The target is the diol dehydratase-reactivating factor small subunit from Klebsiella michiganensis.

Target sequence: MNGNHSAPAIAIAVIDGCDGLWREVLLGIEEEGIPFRLQHHPAGEVVDSAWQAARSSPLLVGIACDRHMLVVHYKNLPASAPLFTLMHHQDSQAHRNTGNNAARLVKGIPFRDLNSEATGEQQDE

Starting binder sequence: SPEPPEGEFDPEEFERLLQQLREALAEFQRATSKAEARRANREIQRILRKIREMQRRAEEAQQ

Here is the predicted structure of the unmutated complex.
């Protein structure tokens, strides 16, 4: 119950020390102004780890990553149905956008759309 | 509609919301116009608020 000021953050389960592979995602969260906290795990299944992180977070959003994929999950969703799944081999814009949208999920504001942004047709957000 | 709306978790409503959320997320990813993206975002936001409300009420009922 104590430590509310230090507790509200997106919990990110980092499996097998992979956080360096996902720096663009972390930058995407940070630029939206939402704090995150890395929690290192030696092993684990990434989807379930994201689900457990979401359930333990007062912000309702959990993230987990391994060397191949990153998963954004939400507290009351079934473990098998995460909101976003990002493969490491996707480009840096997809990584950044995933971080943006994890933070926007916390804020309860509209997600950022890469397709509309790329066309220049979308000017208001 | 056969389940009570308050204080108790309704798994049928929850499953319906999840299906709607998946569809809205898919529409969002495929959107090529501003209007489509906004509509999908509005649906996503409403669904997430409903899920958050269901969670909050279920937690209060447990306490």
């Amino acid at each position: 119950m104590n430590g509310n000021h230090s507790a509200p953050a997106i919990a990110i389960a980092v499996i097998d020390g992979c956080d360096g592979l996902w720096r663009e995602v972390l930058l995407g969260i940070e630029e939206e102004g939402i704090p995150f906290r890395l929690q290192h795990h030696p092993a684990g299944e990434v989807v379930d780890s994201a689900w457990q992180a979401a359930r333990s977070s007062p912000l309702l959003v959990g993230i987990a990553c391994d060397r191949h994929m990153l998963v954004v999950h939400y507290k009351n969703l079934p473990a098998s149905a995460p909101l976003f799944t990002l493969m490491h081999h996707q480009d840096s814009q997809a990584h950044r956008n995933t971080g943006n949208n994890a933070a926007r999920l916390v804020k309860g504001i509209p997600f950022r759309d890469l397709n509309s942004e790329a066309t220049g047709e979308q000017q208001d957000e | 509609s056969p389940e009570p709306p308050e204080g108790e978790f309704d798994p049928e409503e929850f499953e319906r919301l999840l299906q709607q959320l998946r569809e809205a997320l898919a529409e969002f990813q495929r959107a090529t116009s501003k209007a489509e993206a906004r509509r999908a975002n509005r649906e996503i936001q409403r669904i997430l608020r409903k899920i958050r409300e269901m969670q909050r009420r279920a937690e209060e009922a447990q306490q």

Every structure and binding effect described here is predicted by computation rather than measured.

## Candidate 1

What do L18A and Q29L in the binder's first helix and R52L in its second achieve?

Result: The set is predicted to be neutral. Neither this candidate nor the starting binder can be placed reliably on the target, so the start remains the working design.

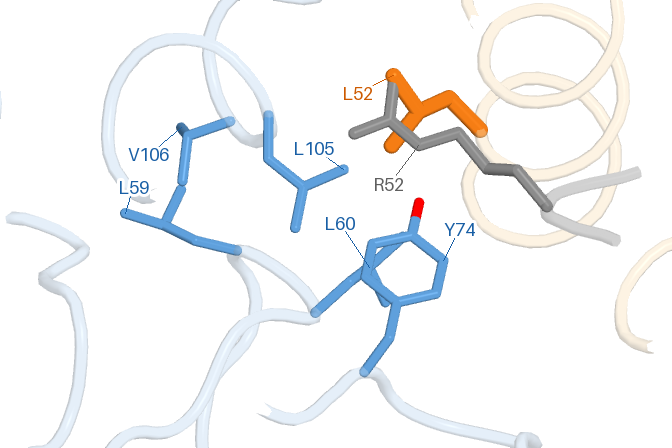
R52L, with the old side chain gray, the new one orange, and target residues including Leu60, Tyr74 and Leu105 blue. Dashes in these pictures mark polar contacts in a single prediction; the text counts only contacts that most of the models share.

## Candidate 2

How does the binder fare with F28E and R52I?

Result: It ranks lower. The first helix trades an aromatic ring for a charge and the second a charge for a hydrophobic group, but the binding mode stays too uncertain to explain the drop.

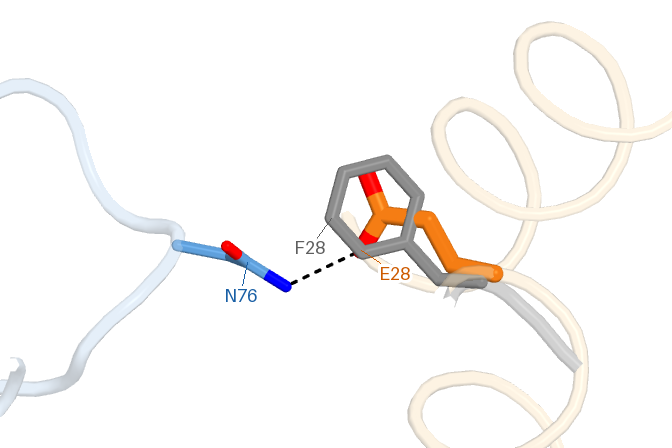
F28E near target Asn76, with the old binder overlaid on the new pose.

## Candidate 3

Does I51L in the second helix matter?

Result: The ranking is essentially unchanged. Moving the branch point of this hydrophobic side chain leaves the binder's placement unresolved.

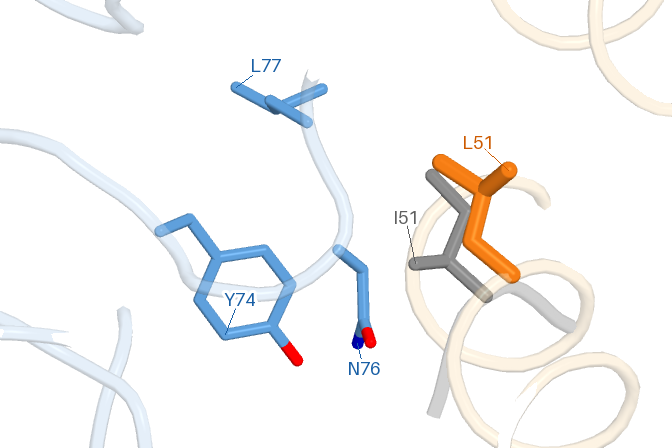
I51L beside target Tyr74, Asn76 and Leu77.

## Candidate 4

What happens with A37R, R52D and Q55H, all in the second helix?

Result: The candidate ranks far higher and becomes the working design. A defined interface appears, in which binder Asp52 rests against target Tyr74 and hydrogen-bonds to it and to Asn76. Binder His55 also lies against target Asn76, while binder Arg37 has no consistent partner. Aspartate's carboxylate plausibly suits the hydroxyl and amide donors here, though no single edit can take the credit.

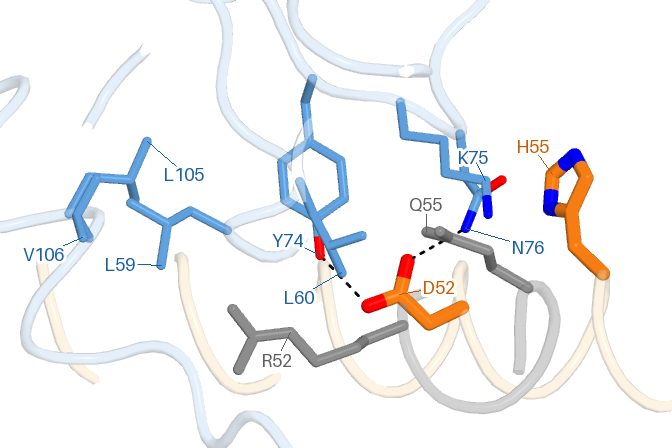
R52D and Q55H with target residues including Tyr74, Lys75 and Asn76.

## Candidate 5

What if R38L and R42A remove positive charge from the second helix?

Result: The pair is predicted to be deleterious, with some doubt. Binder Arg38 gives up a salt bridge to target Glu125, and its leucine replacement meets target Pro110 as the pose shifts. Binder position 42 loses a faint contact with the same glutamate. The new nonpolar contacts may not compensate for the lost charge pairing.

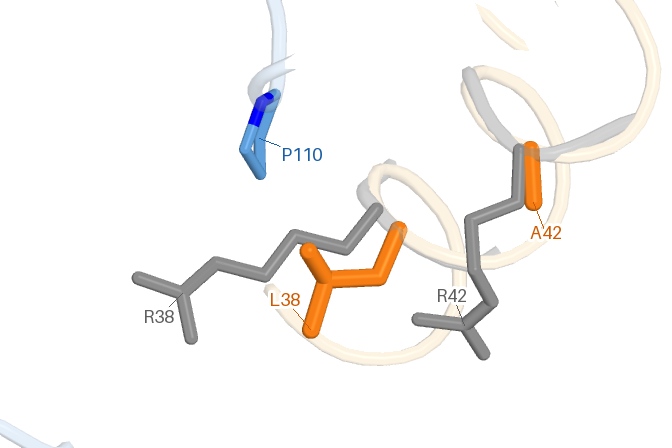
R38L and R42A near target Pro110, with the old binder overlaid on the new pose.

## Candidate 6

How do I44T and D52Y in the second helix affect the design?

Result: It ranks far lower and no longer docks convincingly. Binder Ile44 has no lasting contact to lose, whereas Asp52 hydrogen-bonds to target Tyr74 and Asn76. A bulky tyrosine may not fit there, although threonine could also weaken the helix.

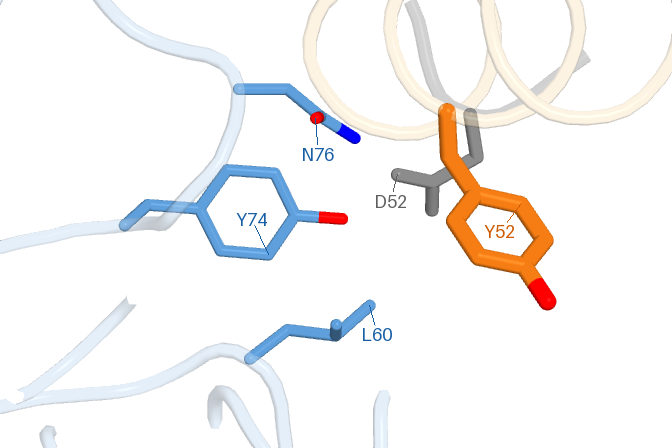
D52Y near target Leu60, Tyr74 and Asn76, with the old binder overlaid on the new pose.

## Candidate 7

What follows from L18F in the first helix with R42K and I51Y in the second?

Result: The combination is predicted to be deleterious. Binder Phe18 retains contact with target Pro78, and binder Tyr51 reaches beyond target Asn76 to Leu77 and Pro78. However, the pose moves, binder Phe14 leaves that proline, and Lys42 drops the light contact with target Glu125. The added rings may crowd this target loop.

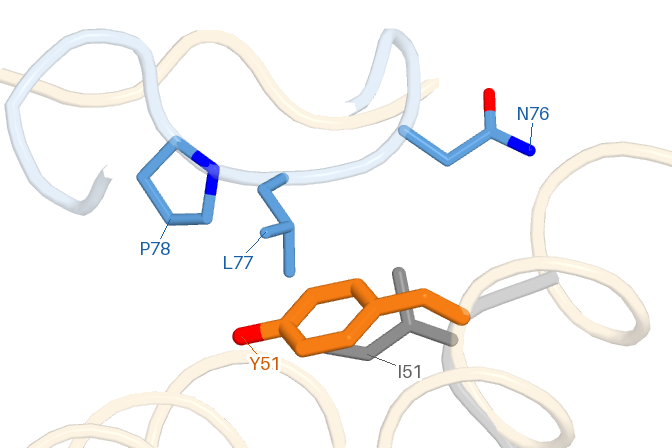
I51Y near target Asn76, Leu77 and Pro78, with the old binder overlaid on the new pose.

## Candidate 8

Does P2N in the binder's N-terminal loop have an effect?

Result: The edit is predicted to be neutral. Neither proline nor asparagine holds on to the target, and contact changes elsewhere bring no net advantage.

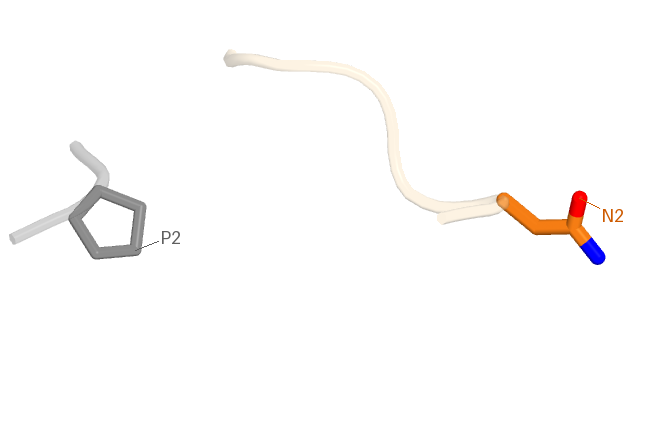
P2N, with the old binder overlaid on the new pose and no target residue near enough to draw.

## Candidate 9

What does F14Y do in the first helix?

Result: It is predicted to be beneficial and joins the working design. The pose adjusts, and binder Tyr14 keeps the packing against target Pro78 while gaining a hydrogen bond to the backbone of target Asn76. The added hydroxyl is the likely reason, since it lets one side chain serve both a nonpolar ring and a polar backbone.

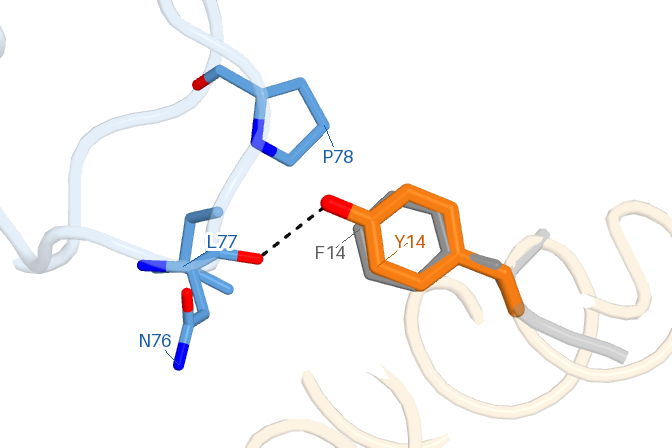
F14Y near target Asn76, Leu77 and Pro78, with the old binder overlaid on the new pose.

## Candidate 10

How does A31S fare in the loop between the binder's helices?

Result: It probably ranks lower. Neither residue engages the target consistently, so any effect seems indirect. Binder Lys34 and Arg38 gain hydrogen bonds, but binder Leu25, Ile44 and Gln45 lose contacts with target Leu83, Phe111 and Ile109, respectively.

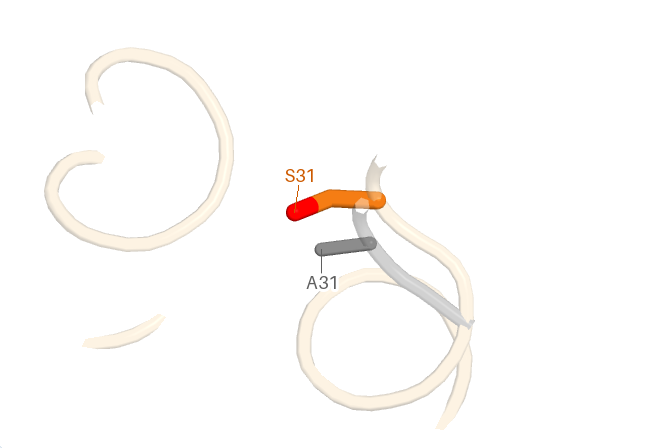
A31S, with no target residue near enough to draw.

## Candidate 11

What comes of shortening a first-helix side chain with L18V?

Result: The prediction is neutral, and the edit is not kept. Valine sits against target Pro78 as leucine does, suggesting that a smaller aliphatic group suffices for this contact.

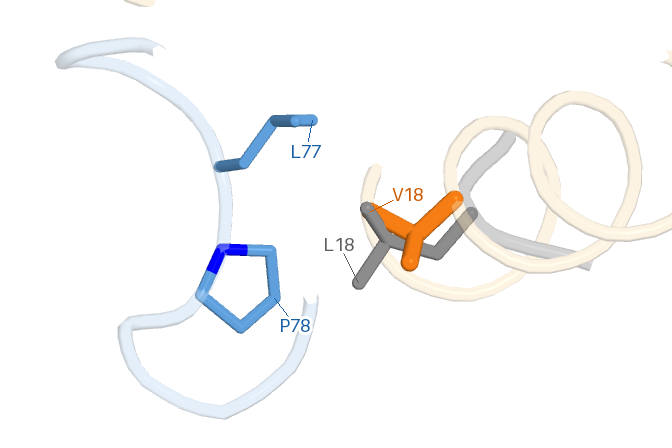
L18V beside target Leu77 and Pro78.

## Candidate 12

Where do K34T, D52S and H55Q in the second helix leave the design?

Result: It ranks far lower. Binder Ser52 only grazes target Leu60 and Tyr74, without aspartate's hydrogen bonds, and binder Thr34 lacks lysine's bond to target Gln122. Binder Gln55 does hydrogen-bond to target Asn76, but binder Phe28 parts from target Phe111. Serine may be too short to replace the carboxylate, although the edits' effects cannot be separated.

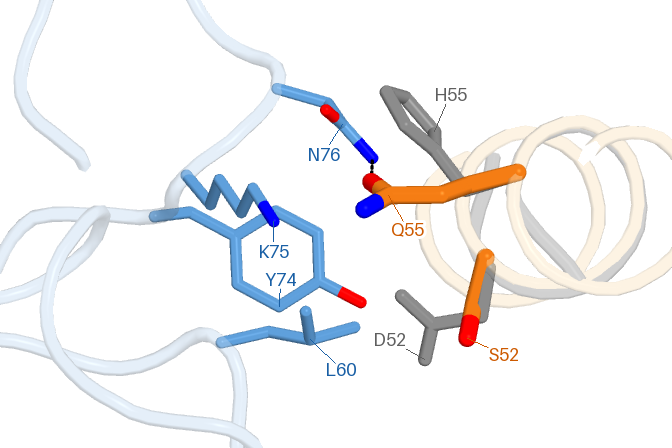
H55Q and D52S near target Leu60, Tyr74, Lys75 and Asn76, with the old binder overlaid on the new pose.

## Candidate 13

Does T32G in the binder's connecting loop change anything?

Result: The candidate ranks level with the working design. Threonine has no regular partner, and glycine merely brushes target Thr119. Added packing along the first helix may offset losses such as the salt bridge from binder Arg37 to target Asp113.

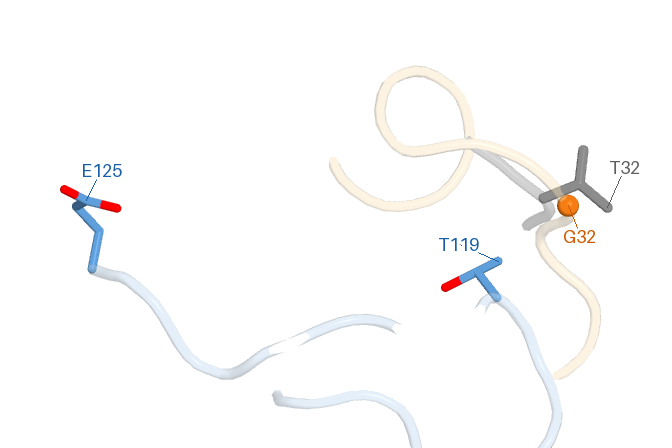
T32G near target Thr119 and Glu125.

## Candidate 14

What if S33K puts a positive charge in the same loop?

Result: The edit is predicted to be neutral. Serine skims target Gln123 and Glu125, while lysine settles on neither. A nearby acidic residue does not guarantee a salt bridge.

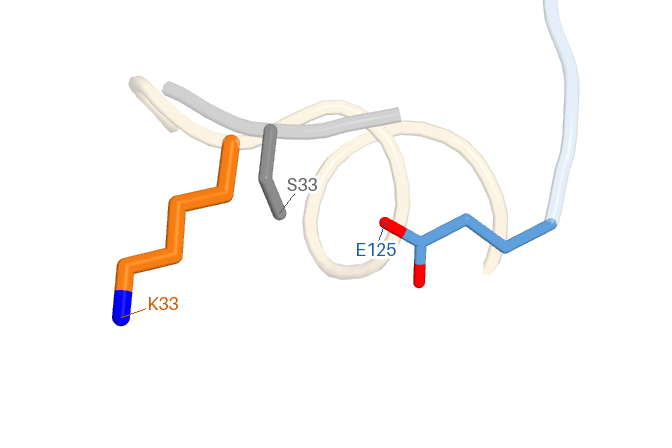
S33K near target Glu125.

## Candidate 15

How does the design respond to F28W and D52F, one in each helix?

Result: The pair is predicted to be strongly deleterious, and the binding mode becomes uncertain. In the working design, binder Phe28 lies against target Phe111, Arg112 and Asp113, where tryptophan may be too large. Phenylalanine at binder position 52 cannot make aspartate's hydrogen bonds. Either edit, or both, could be responsible.

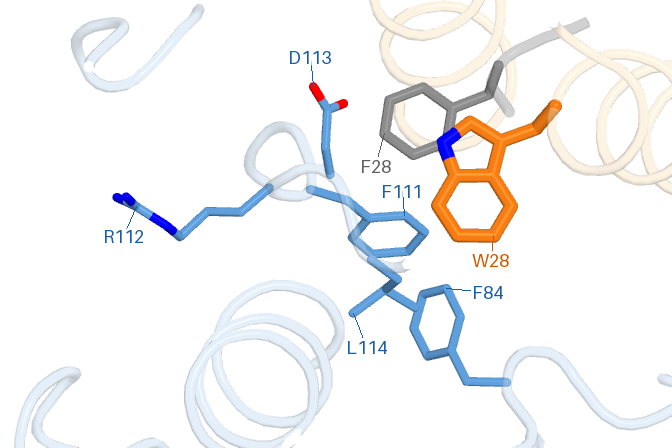
F28W with target residues including Phe84, Phe111, Arg112 and Asp113.

## Candidate 16

What happens when L18V is paired with I44A in the second helix?

Result: The candidate ranks higher, and both edits enter the working design. Binder Val18 stays on target Pro78. Binder Ala44 gives up isoleucine's contact with target Phe111, which binder Leu25 now meets, and binder Gln45 gains packing against target Pro110. Since L18V alone is neutral in the same design, the gain points to I44A, by itself or together with valine. Less bulk may let neighboring side chains fit better.

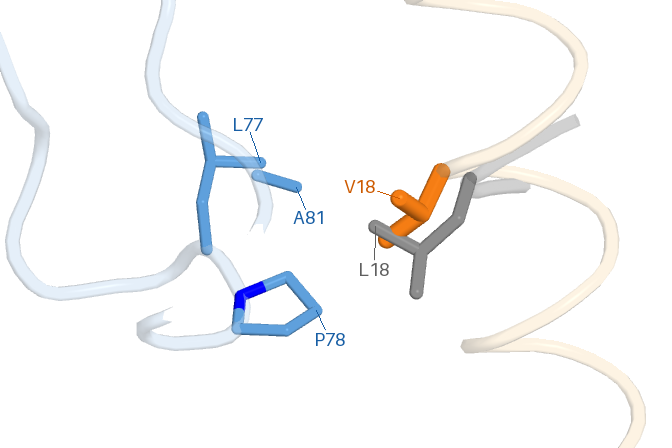
L18V beside target Leu77, Pro78 and Ala81.

## Candidate 17

What do V18W and L25W in the first helix do alongside H55N in the second?

Result: They send the design far lower in the ranking, leaving no dependable model of the complex. The replaced residues touch target Pro78, Phe111 and Asn76, respectively. The tryptophans may overfill a surface suited to smaller groups, though losing histidine could contribute.

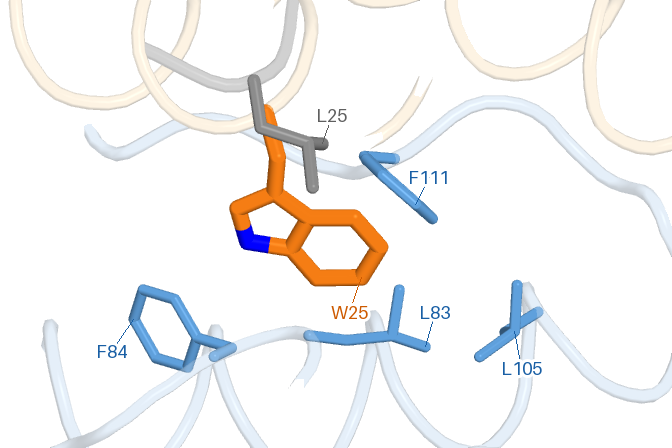
L25W near target Leu83, Phe84, Leu105 and Phe111.

## Candidate 18

How do E23R and L25V fare in the first helix?

Result: Together they are predicted to be neutral and are not retained. Binder position 23 has no stable target partner with either charge. Binder Val25 meets target Phe84 in place of Phe111, apparently an even exchange of hydrophobic contacts.

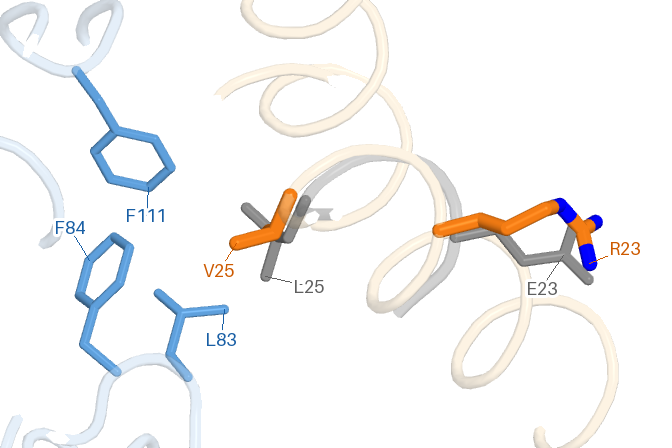
L25V and E23R with target Leu83, Phe84 and Phe111.

## Candidate 19

Does E3P in the binder's N-terminal loop make a difference?

Result: The ranking stays about the same, and the working design stands. Neither glutamate nor proline makes a persistent target contact, consistent with a position outside the interface.

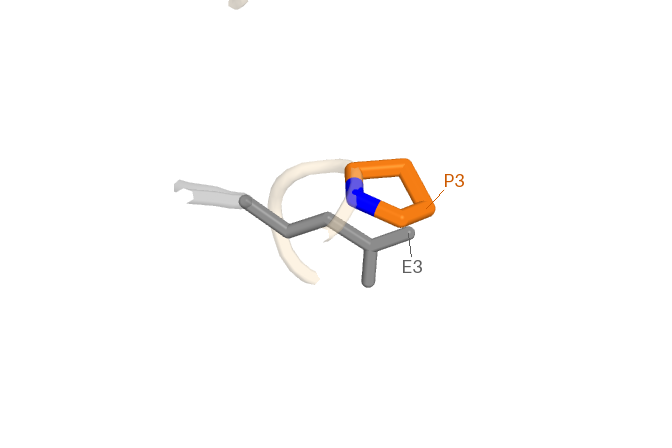
E3P, with no target residue near enough to draw.

## The resulting design

Candidate 16 is the best overall, carrying F14Y, L18V, A37R, I44A, R52D and Q55H. It ranks far higher than the start and has a confidently predicted interface.

Final binder sequence: SPEPPEGEFDPEEYERLVQQLREALAEFQRATSKAERRRANREAQRILRKIDEMHRRAEEAQQ

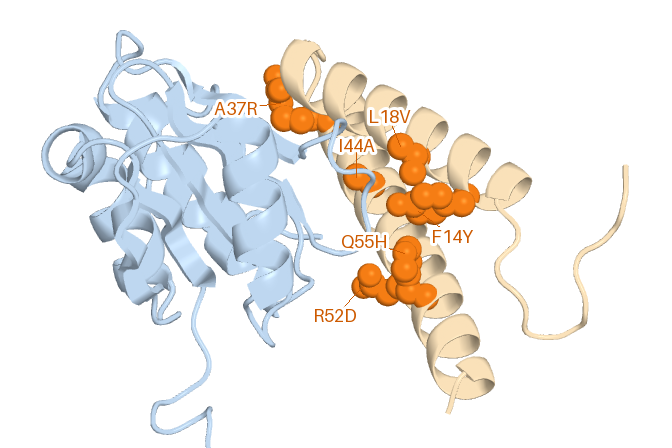
The whole final complex, with the target pale blue, the binder pale orange, and side chains that differ from the start as orange spheres.

## What does this target want from a binder?

The predictions favor well-placed hydrogen bonds around target Tyr74 and Asn76. Binder Asp52 bonds to both, supported by packing from Leu48, Ile51 and His55. At binder position 14, tyrosine is preferred to phenylalanine, adding a bond to the target's Asn76 backbone while lying against Leu77 and Pro78.

They also favor moderate hydrophobic bulk along the first helix: binder Val18 on target Pro78, binder Leu21 on target Leu77 and Leu83, and binder Leu25 and Phe28 on target Phe111. On the binder's second helix, a small alanine suits position 44 when paired with Val18, while the amides Asn41 and Gln45 bond to the target backbone at Phe111 and Ile109. Positive binder residues meet the acidic part of the site, with Arg37 at target Asp113 and binder Arg38 and Arg42 at target Glu125.

The predictions argue most strongly against replacing binder Asp52, since every candidate that does so ranks far lower. They also disfavor larger aromatics at binder positions 18, 25, 28 and 51, and probably the joint removal of Arg38 and Arg42. Each of these warnings rests on combined edits. The edits tried in the binder's loops bring no predicted gain.